Client: The target is a Sel1 repeat protein from Gammaproteobacteria.

Target sequence: MSGWRVFLGIGVFSLPLTLSAQSSEFAYTEQLDSDNRMKCLYGYFAEKTGDHDFAVAILEDCIARWNDVYSMLLLAQIHENGVYSAPNPVRSTALMKQGAQLNDEAGYSRLARYHYGKALYEGFGIAVDKSKGKKYLRMAAHEGVEAACEYLEQNDETC

Starting minibinder: DVDRELDRIVDEVENPENKEALKQIVKILKEYRKNGGRFTYKQFAELLKLMEKAAPESDKIYRLFQIAQPPDFASPGFLENKVERQ

Modelled complex:
Amino acid sequence: MSGWRVFLGIGVFSLPLTLSAQSSEFAYTEQLDSDNRMKCLYGYFAEKTGDHDFAVAILEDCIARWNDVYSMLLLAQIHENGVYSAPNPVRSTALMKQGAQLNDEAGYSRLARYHYGKALYEGFGIAVDKSKGKKYLRMAAHEGVEAACEYLEQNDETC
Amino acid sequence: DVDRELDRIVDEVENPENKEALKQIVKILKEYRKNGGRFTYKQFAELLKLMEKAAPESDKIYRLFQIAQPPDFASPGFLENKVERQ
């Protein structure tokens, strides 16, 4: 018996109807409550098909449950571009910092190290720290992220 | 070799129906990679059907998708190449 139930008559103007009419072809919202880690892939699918709010909800849940680095990369990109809201560089870089400290089986943590390294080097959503930025970029380059070595060379740094 | 690793994961599947579904998923993923990380609507719809069919292999399906992403995954502009729904 919460105060928000008193407002149901106002809040039912369209959202519940649109949710109940969700595509039977793409059942993304059925995945939100799943305990199956494959649901994180539906965050990618939802974003690719324009379902931004669902994409964010799934990706956040996957990060909270599993420290899913694939989801961290996607969510960081969403925050960098500012889909539905202004860009959030601080949140984007925080996700890359989190992913950079992991070693996921698929190796996406190496891409997180690359992006975190760039963010430190240029001050994207974090205070500039070129020394630490170069460290992360070199780690990523040595782990096979060729773009990290290219970035270093473009900035007159050695890999 | 990404293509070889995709095939190796499929070879680990024992159930013949699930293995066949994963072979078809890998075929789509190889085309996705060649097309710069883009799905046609037809490919995307078929992919979702195959994933439901082979749901017992969900861990392998997720790993296949992660391996199949192009090197510029999550770079600026990558998420903007949408698959259109209606």

Consultant: All structures and binding effects here are computed predictions, not measurements.

Client: What does F44L/F73M/V83A do to the binder?

Consultant: F44 rests on target F26, Y28, F45 and T49, F73 on target Y44, Y70, L73, L74 and Y108, and V83 pairs backbones with target K48. The variant ranks lower. L44 keeps only F45, M73 keeps L73 and Y108, and A83 loses the pairing, suggesting a generally thinner interface.

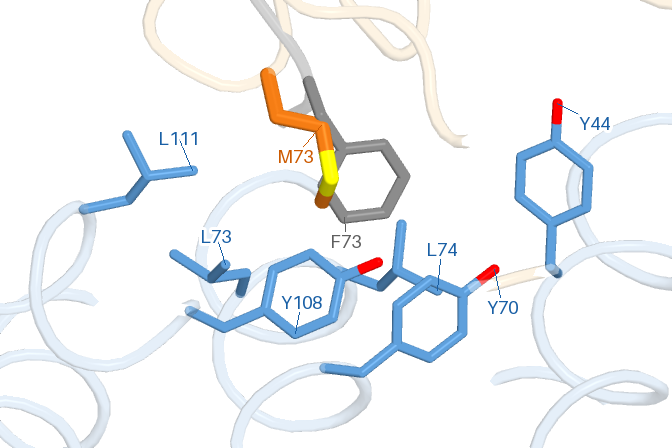
F73M (old side chain gray, new orange) beside target Y44, Y70, L73 and Y108 (blue). Dashes in these pictures mark polar contacts in a single prediction; only those that persist from model to model count as bonds in the text.

Client: And Y62H/L79I/R85L?

Consultant: Y62 lies against target R37, C40 and L41 and hydrogen-bonds to D68. L79 touches target Y44 and L74, while R85 has no steady partner. This is predicted to be very damaging. No reliable pose emerges, so contacts cannot explain why.

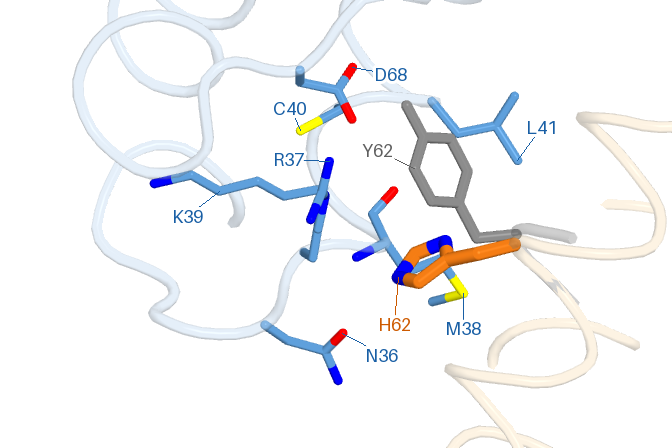
Y62H overlaid on the earlier pose, with target R37, L41 and D68.

Client: What about F44Y/F73L/A74G/P76L?

Consultant: Both phenylalanines cover the aromatic-rich patches just described, A74 touches target L73, and P76 grazes target Q77. It ranks far lower. Binder L73 packs only against target L73, and G74 and L76 make no lasting contact. Reduced packing may contribute.

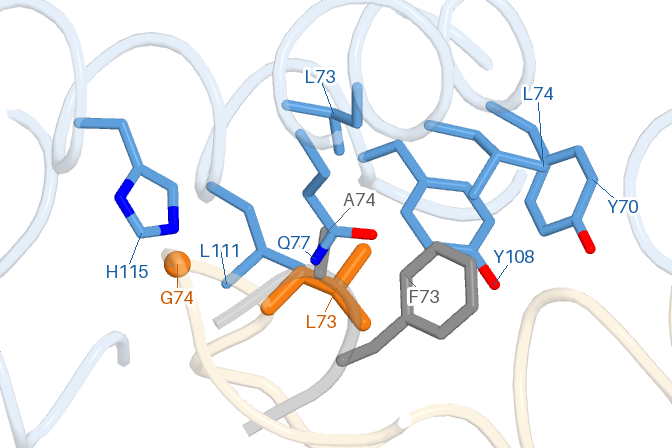
F73L/A74G near target L73, Q77 and Y108.

Client: How does L48V/M51D/K82N fare?

Consultant: L48 and M51 share target Y42 and F45, and K82 forms a salt bridge with target E47. The variant ranks far lower and cannot be placed confidently. Burying aspartate against a hydrophobic surface is a plausible cost.

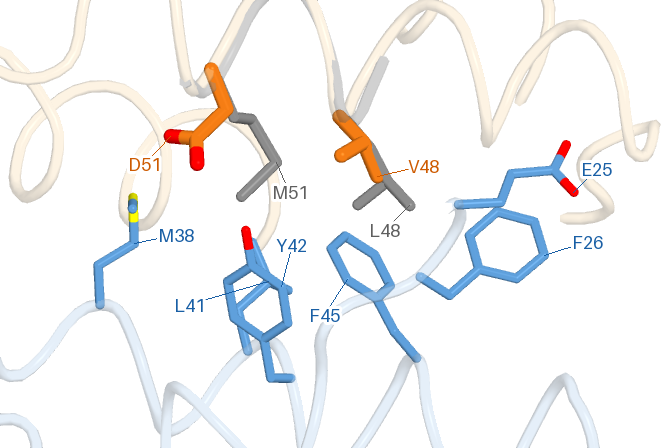
L48V/M51D overlaid on the earlier pose, with target M38, Y42 and F45.

Client: And A55K/S58G/F73A?

Consultant: A55 has no stable contact, S58 hydrogen-bonds to target N36, and F73 covers the patch around target L73. These substitutions are predicted to be advantageous, giving a new parent sequence. The pose shifts, and K55 meets target M38 and bonds to N36 through backbone, perhaps replacing serine's contribution. A73 makes little contact, so the ring appears dispensable in this combination.

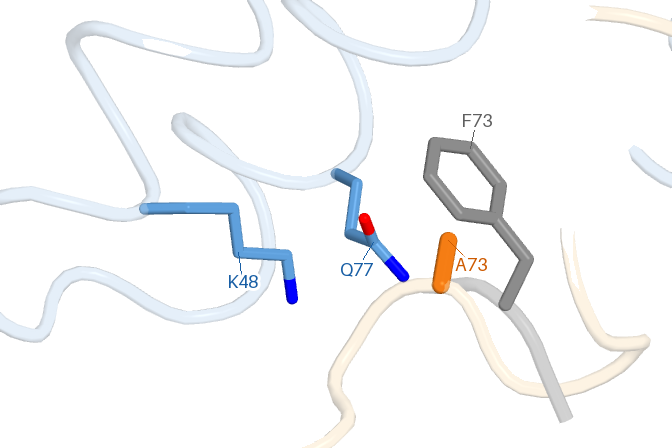
F73A near target K48 and Q77, with the old binder overlaid on the new pose.

Client: What does Q66T do alone?

Consultant: Q66, in helix 4, leans on target Y108. The variant ranks higher and becomes the parent sequence. T66 packs against target Y70 and has a backbone hydrogen bond with Y108; its compactness may help the helix settle.

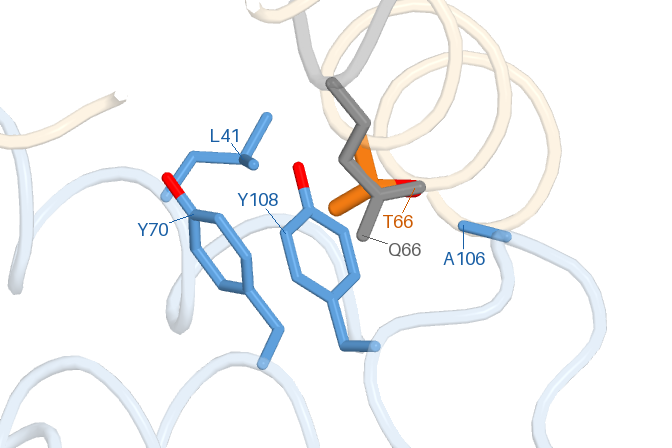
Q66T beside target Y70 and Y108.

Client: What about F44S/K55Y/R63L/F78L?

Consultant: F44 touches target F26 and F45, K55 target M38, and F78 target Y44, K48 and T49. R63 pairs with target E105. The set is predicted to be severely damaging. Y55 preserves its position's contacts, but S44 keeps only F45, the salt bridge disappears and L78 disengages. Any of these losses could matter.

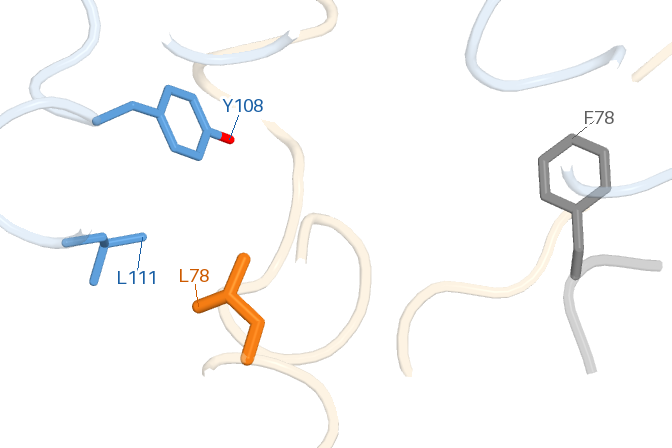
F78L with target Y108 and L111, the old binder overlaid on the new pose.

Client: And G58L/F65E/A74V/F78D?

Consultant: G58 skims target M38, F65 covers target L41, Y44 and F45, and A74 and F78 both contact target K48. This ranks far lower, with no dependable pose. Exchanging packed rings for carboxylates probably suits these largely nonpolar surfaces poorly.

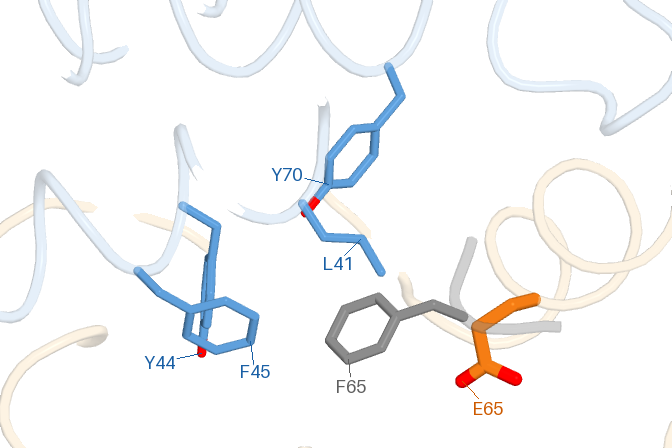
F65E with target L41, Y44, F45 and Y70.

Client: How about Y41M/F44Y/L47F/A74N?

Consultant: In helix 3, Y41, F44 and L47 together cover target F26 and F45, while A74 has a backbone bond with target K48. The combination is predicted to be strongly damaging. F47 adds target L41, but M41 and N74 detach, and binder positions 44 and 48 also leave F26. Uncovering that ring may outweigh the gain.

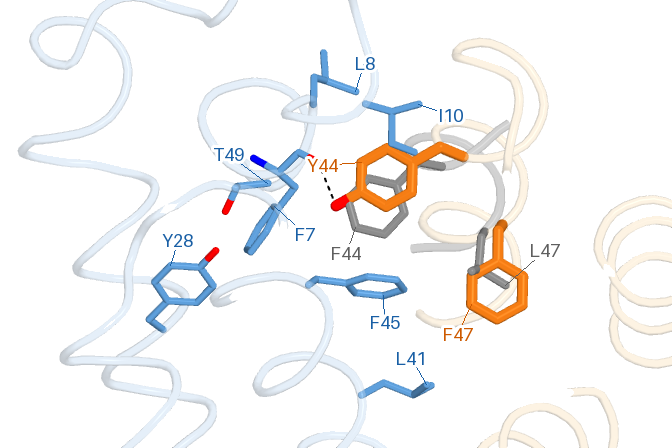
F44Y/L47F near target L8, L41 and F45.

Client: What happens with Y62F/Q69M/Q86N?

Consultant: Y62 hydrogen-bonds to target R37 and D68, and Q69 to target Y44, Y70 and Y108. Q86 brushes target G50. The variant ranks much lower. F62 and M69 retain their packing, but of those bonds only a backbone link to Y108 remains, suggesting that the polar tips matter.

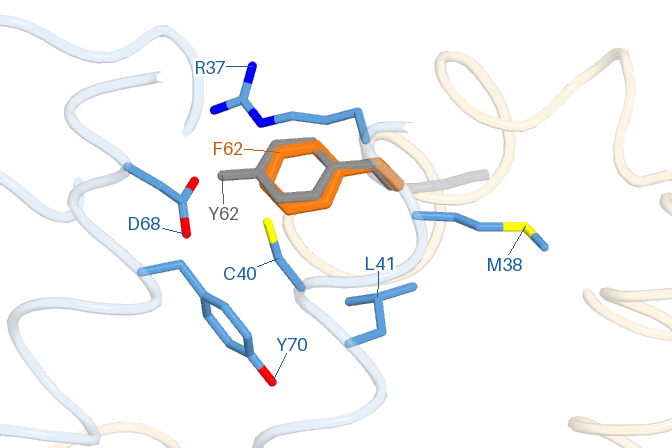
Y62F beside target R37, C40, L41 and D68.

Client: And T66F by itself?

Consultant: T66 sits against target Y70 and bonds to Y108. The substitution is predicted to be highly damaging. F66 keeps the backbone bond but moves onto target A106, G107 and Y108, and binder K55 loses target M38. The bulky ring probably displaces the binder.

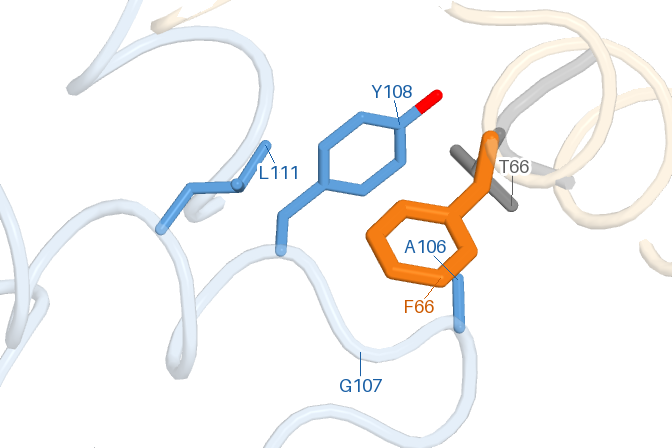
T66F near target A106, G107 and Y108, with the old binder overlaid on the new pose.

Client: What about G37Y/Y41R/Y62A/F78Q?

Consultant: G37 grazes target Y44, which F78 packs against. Y41 touches target F26, and Y62 bonds to target R37 and D68. It ranks far lower. R41 gains a salt bridge with target E25, but Y37 and Q78 find no steady partner and A62 hardly reaches the target. Lost aromatic contacts likely dominate.

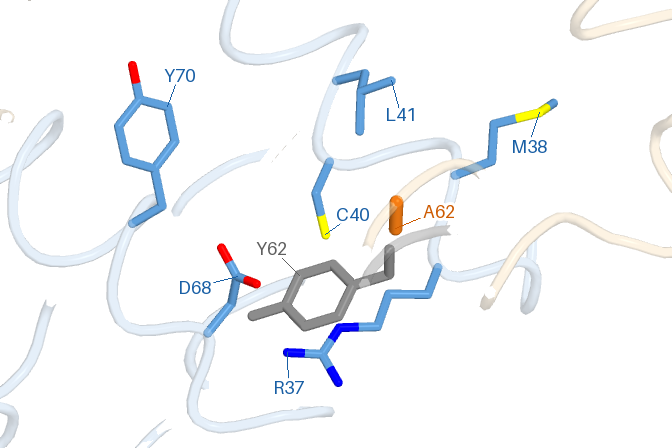
Y62A with target R37, L41 and D68.

Client: How does I67V/Q69E/S75T/L79R compare?

Consultant: I67 touches target A106, Q69 bonds to target Y44, Y70 and Y108, S75 bonds to target K48, and L79 skims target F26. This falls far lower in rank. E69 keeps just a backbone bond with Y108, and the others make little or no contact. A charge among those tyrosines may be unfavorable, though it is not isolated here.

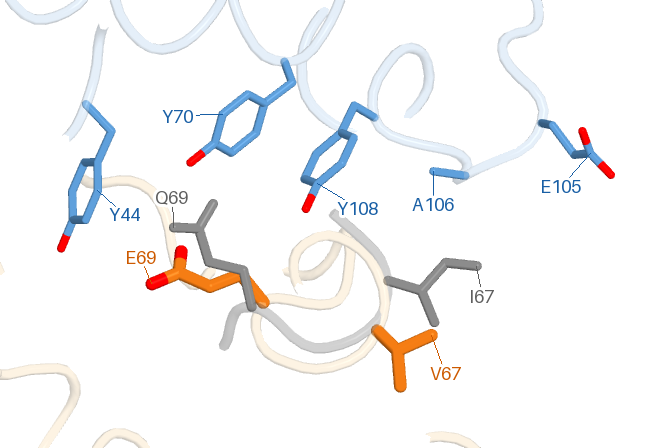
I67V/Q69E near target Y44, Y70, A106 and Y108.

Client: And I61W?

Consultant: I61, in helix 4, rests on target M38. This substitution alone is predicted to be very damaging. W61 also reaches target L41, but the pose shifts and neighboring Y62 loses its bond to target R37 and its packing on C40. Tryptophan seems too large here.

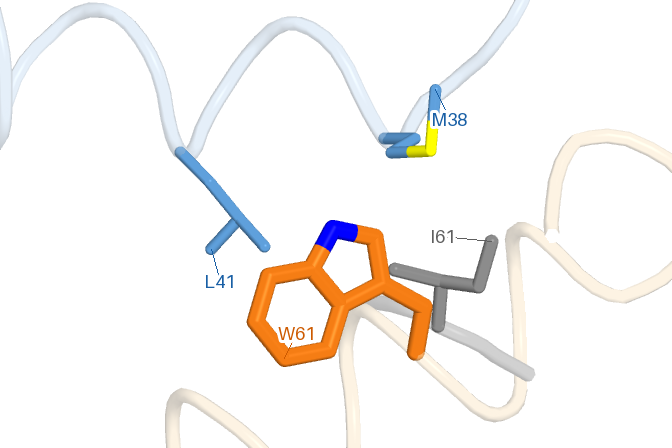
I61W beside target M38 and L41.

Client: What does D59I/R63N/F78E do?

Consultant: D59 grazes target R37, R63 pairs with target E105, and F78 lies on target Y44, K48 and T49. The variant ranks lower. All the new side chains make only glancing contact, so the missing salt bridge and ring packing are likely causes.

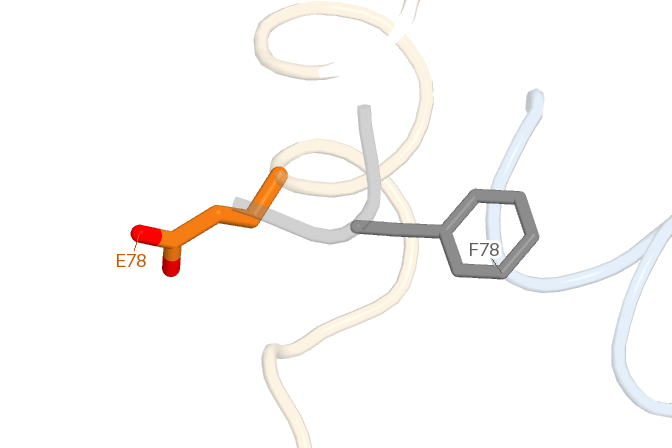
F78E with the old binder overlaid on the new pose and no target residue near enough to draw.

Client: And P70V/D72E/E80F/N81D?

Consultant: None of the original residues touches the target steadily. The variant ranks higher and is carried forward as the parent sequence. F80 nestles among target E47, Q77, I78, N81 and V83. V70 packs against target Y108, D81 has a backbone bond with target K48, and E72 stays free. Added hydrophobic burial plausibly helps, but no single substitution can take the credit.

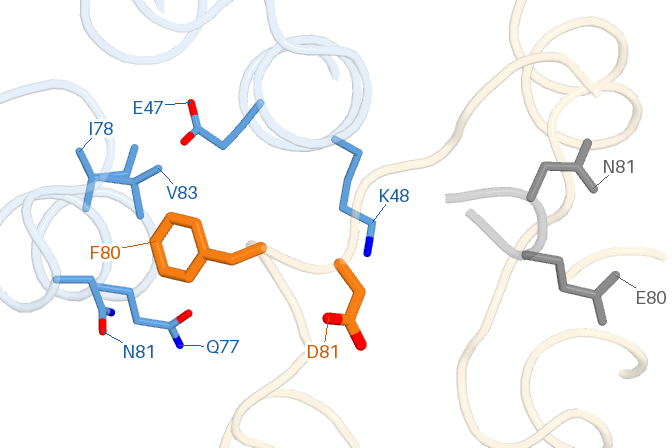
E80F/N81D near target E47, K48, I78 and V83, with the old binder overlaid on the new pose.

Client: What about D59W/D81E/V83A?

Consultant: D59 lightly touches target N36 and R37, while D81 and V83 make backbone bonds with target K48. This is predicted to be damaging. W59 gains packing on R37, but E81 and A83 let go, probably loosening the binder's tail.

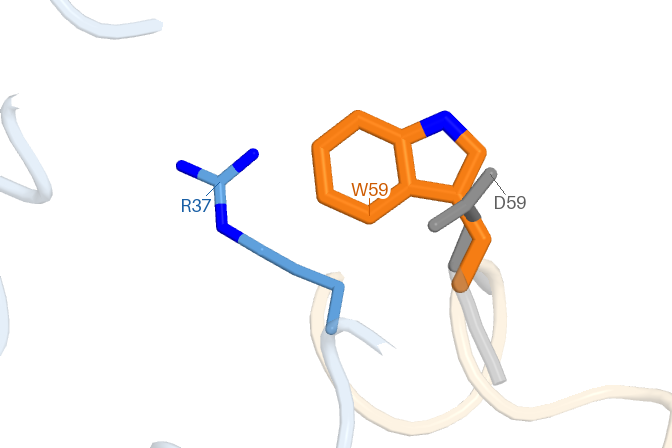
D59W beside target R37.

Client: Which design is best overall?

Consultant: The one carrying A55K/S58G/Q66T/P70V/D72E/F73A/E80F/N81D, which ranks far higher than the start and has a confidently predicted interface.

Its sequence: DVDRELDRIVDEVENPENKEALKQIVKILKEYRKNGGRFTYKQFAELLKLMEKAKPEGDKIYRLFTIAQVPEAASPGFLFDKVERQ

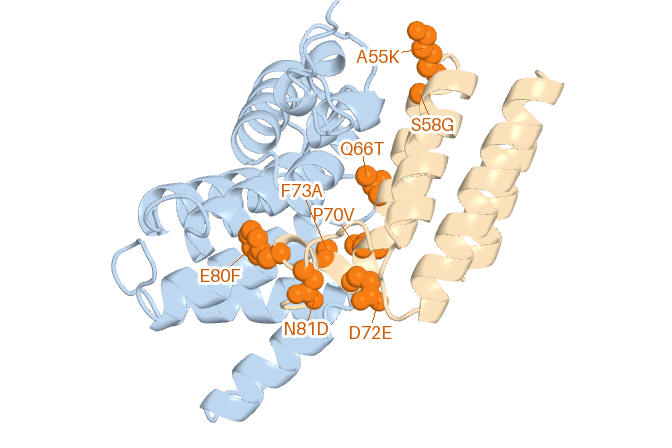
The final complex, with the target pale blue, the binder pale orange and substituted side chains as orange spheres.

Client: What does this target want from a binder?

Consultant: The predictions favor a hydrophobic face, with binder F44, L48, M51 and F65 covering the surface around target M38, L41, Y42 and F45. Around it, they favor matched polar groups: binder Y62 for target R37 and D68, Q69 for target Y70, and positive R63 and K82 for target E105 and E47. In the tail, they favor large nonpolar residues at binder 78 to 80, plus backbone bonds to target K48.

The clearest evidence, from single substitutions, favors compact side chains in helix 4: threonine over glutamine or phenylalanine at 66, and isoleucine over tryptophan at 61. Less directly, the combined variants argue against acids at binder 51, 65, 69 and 78, replacing F44 or Y62, and trimming V83.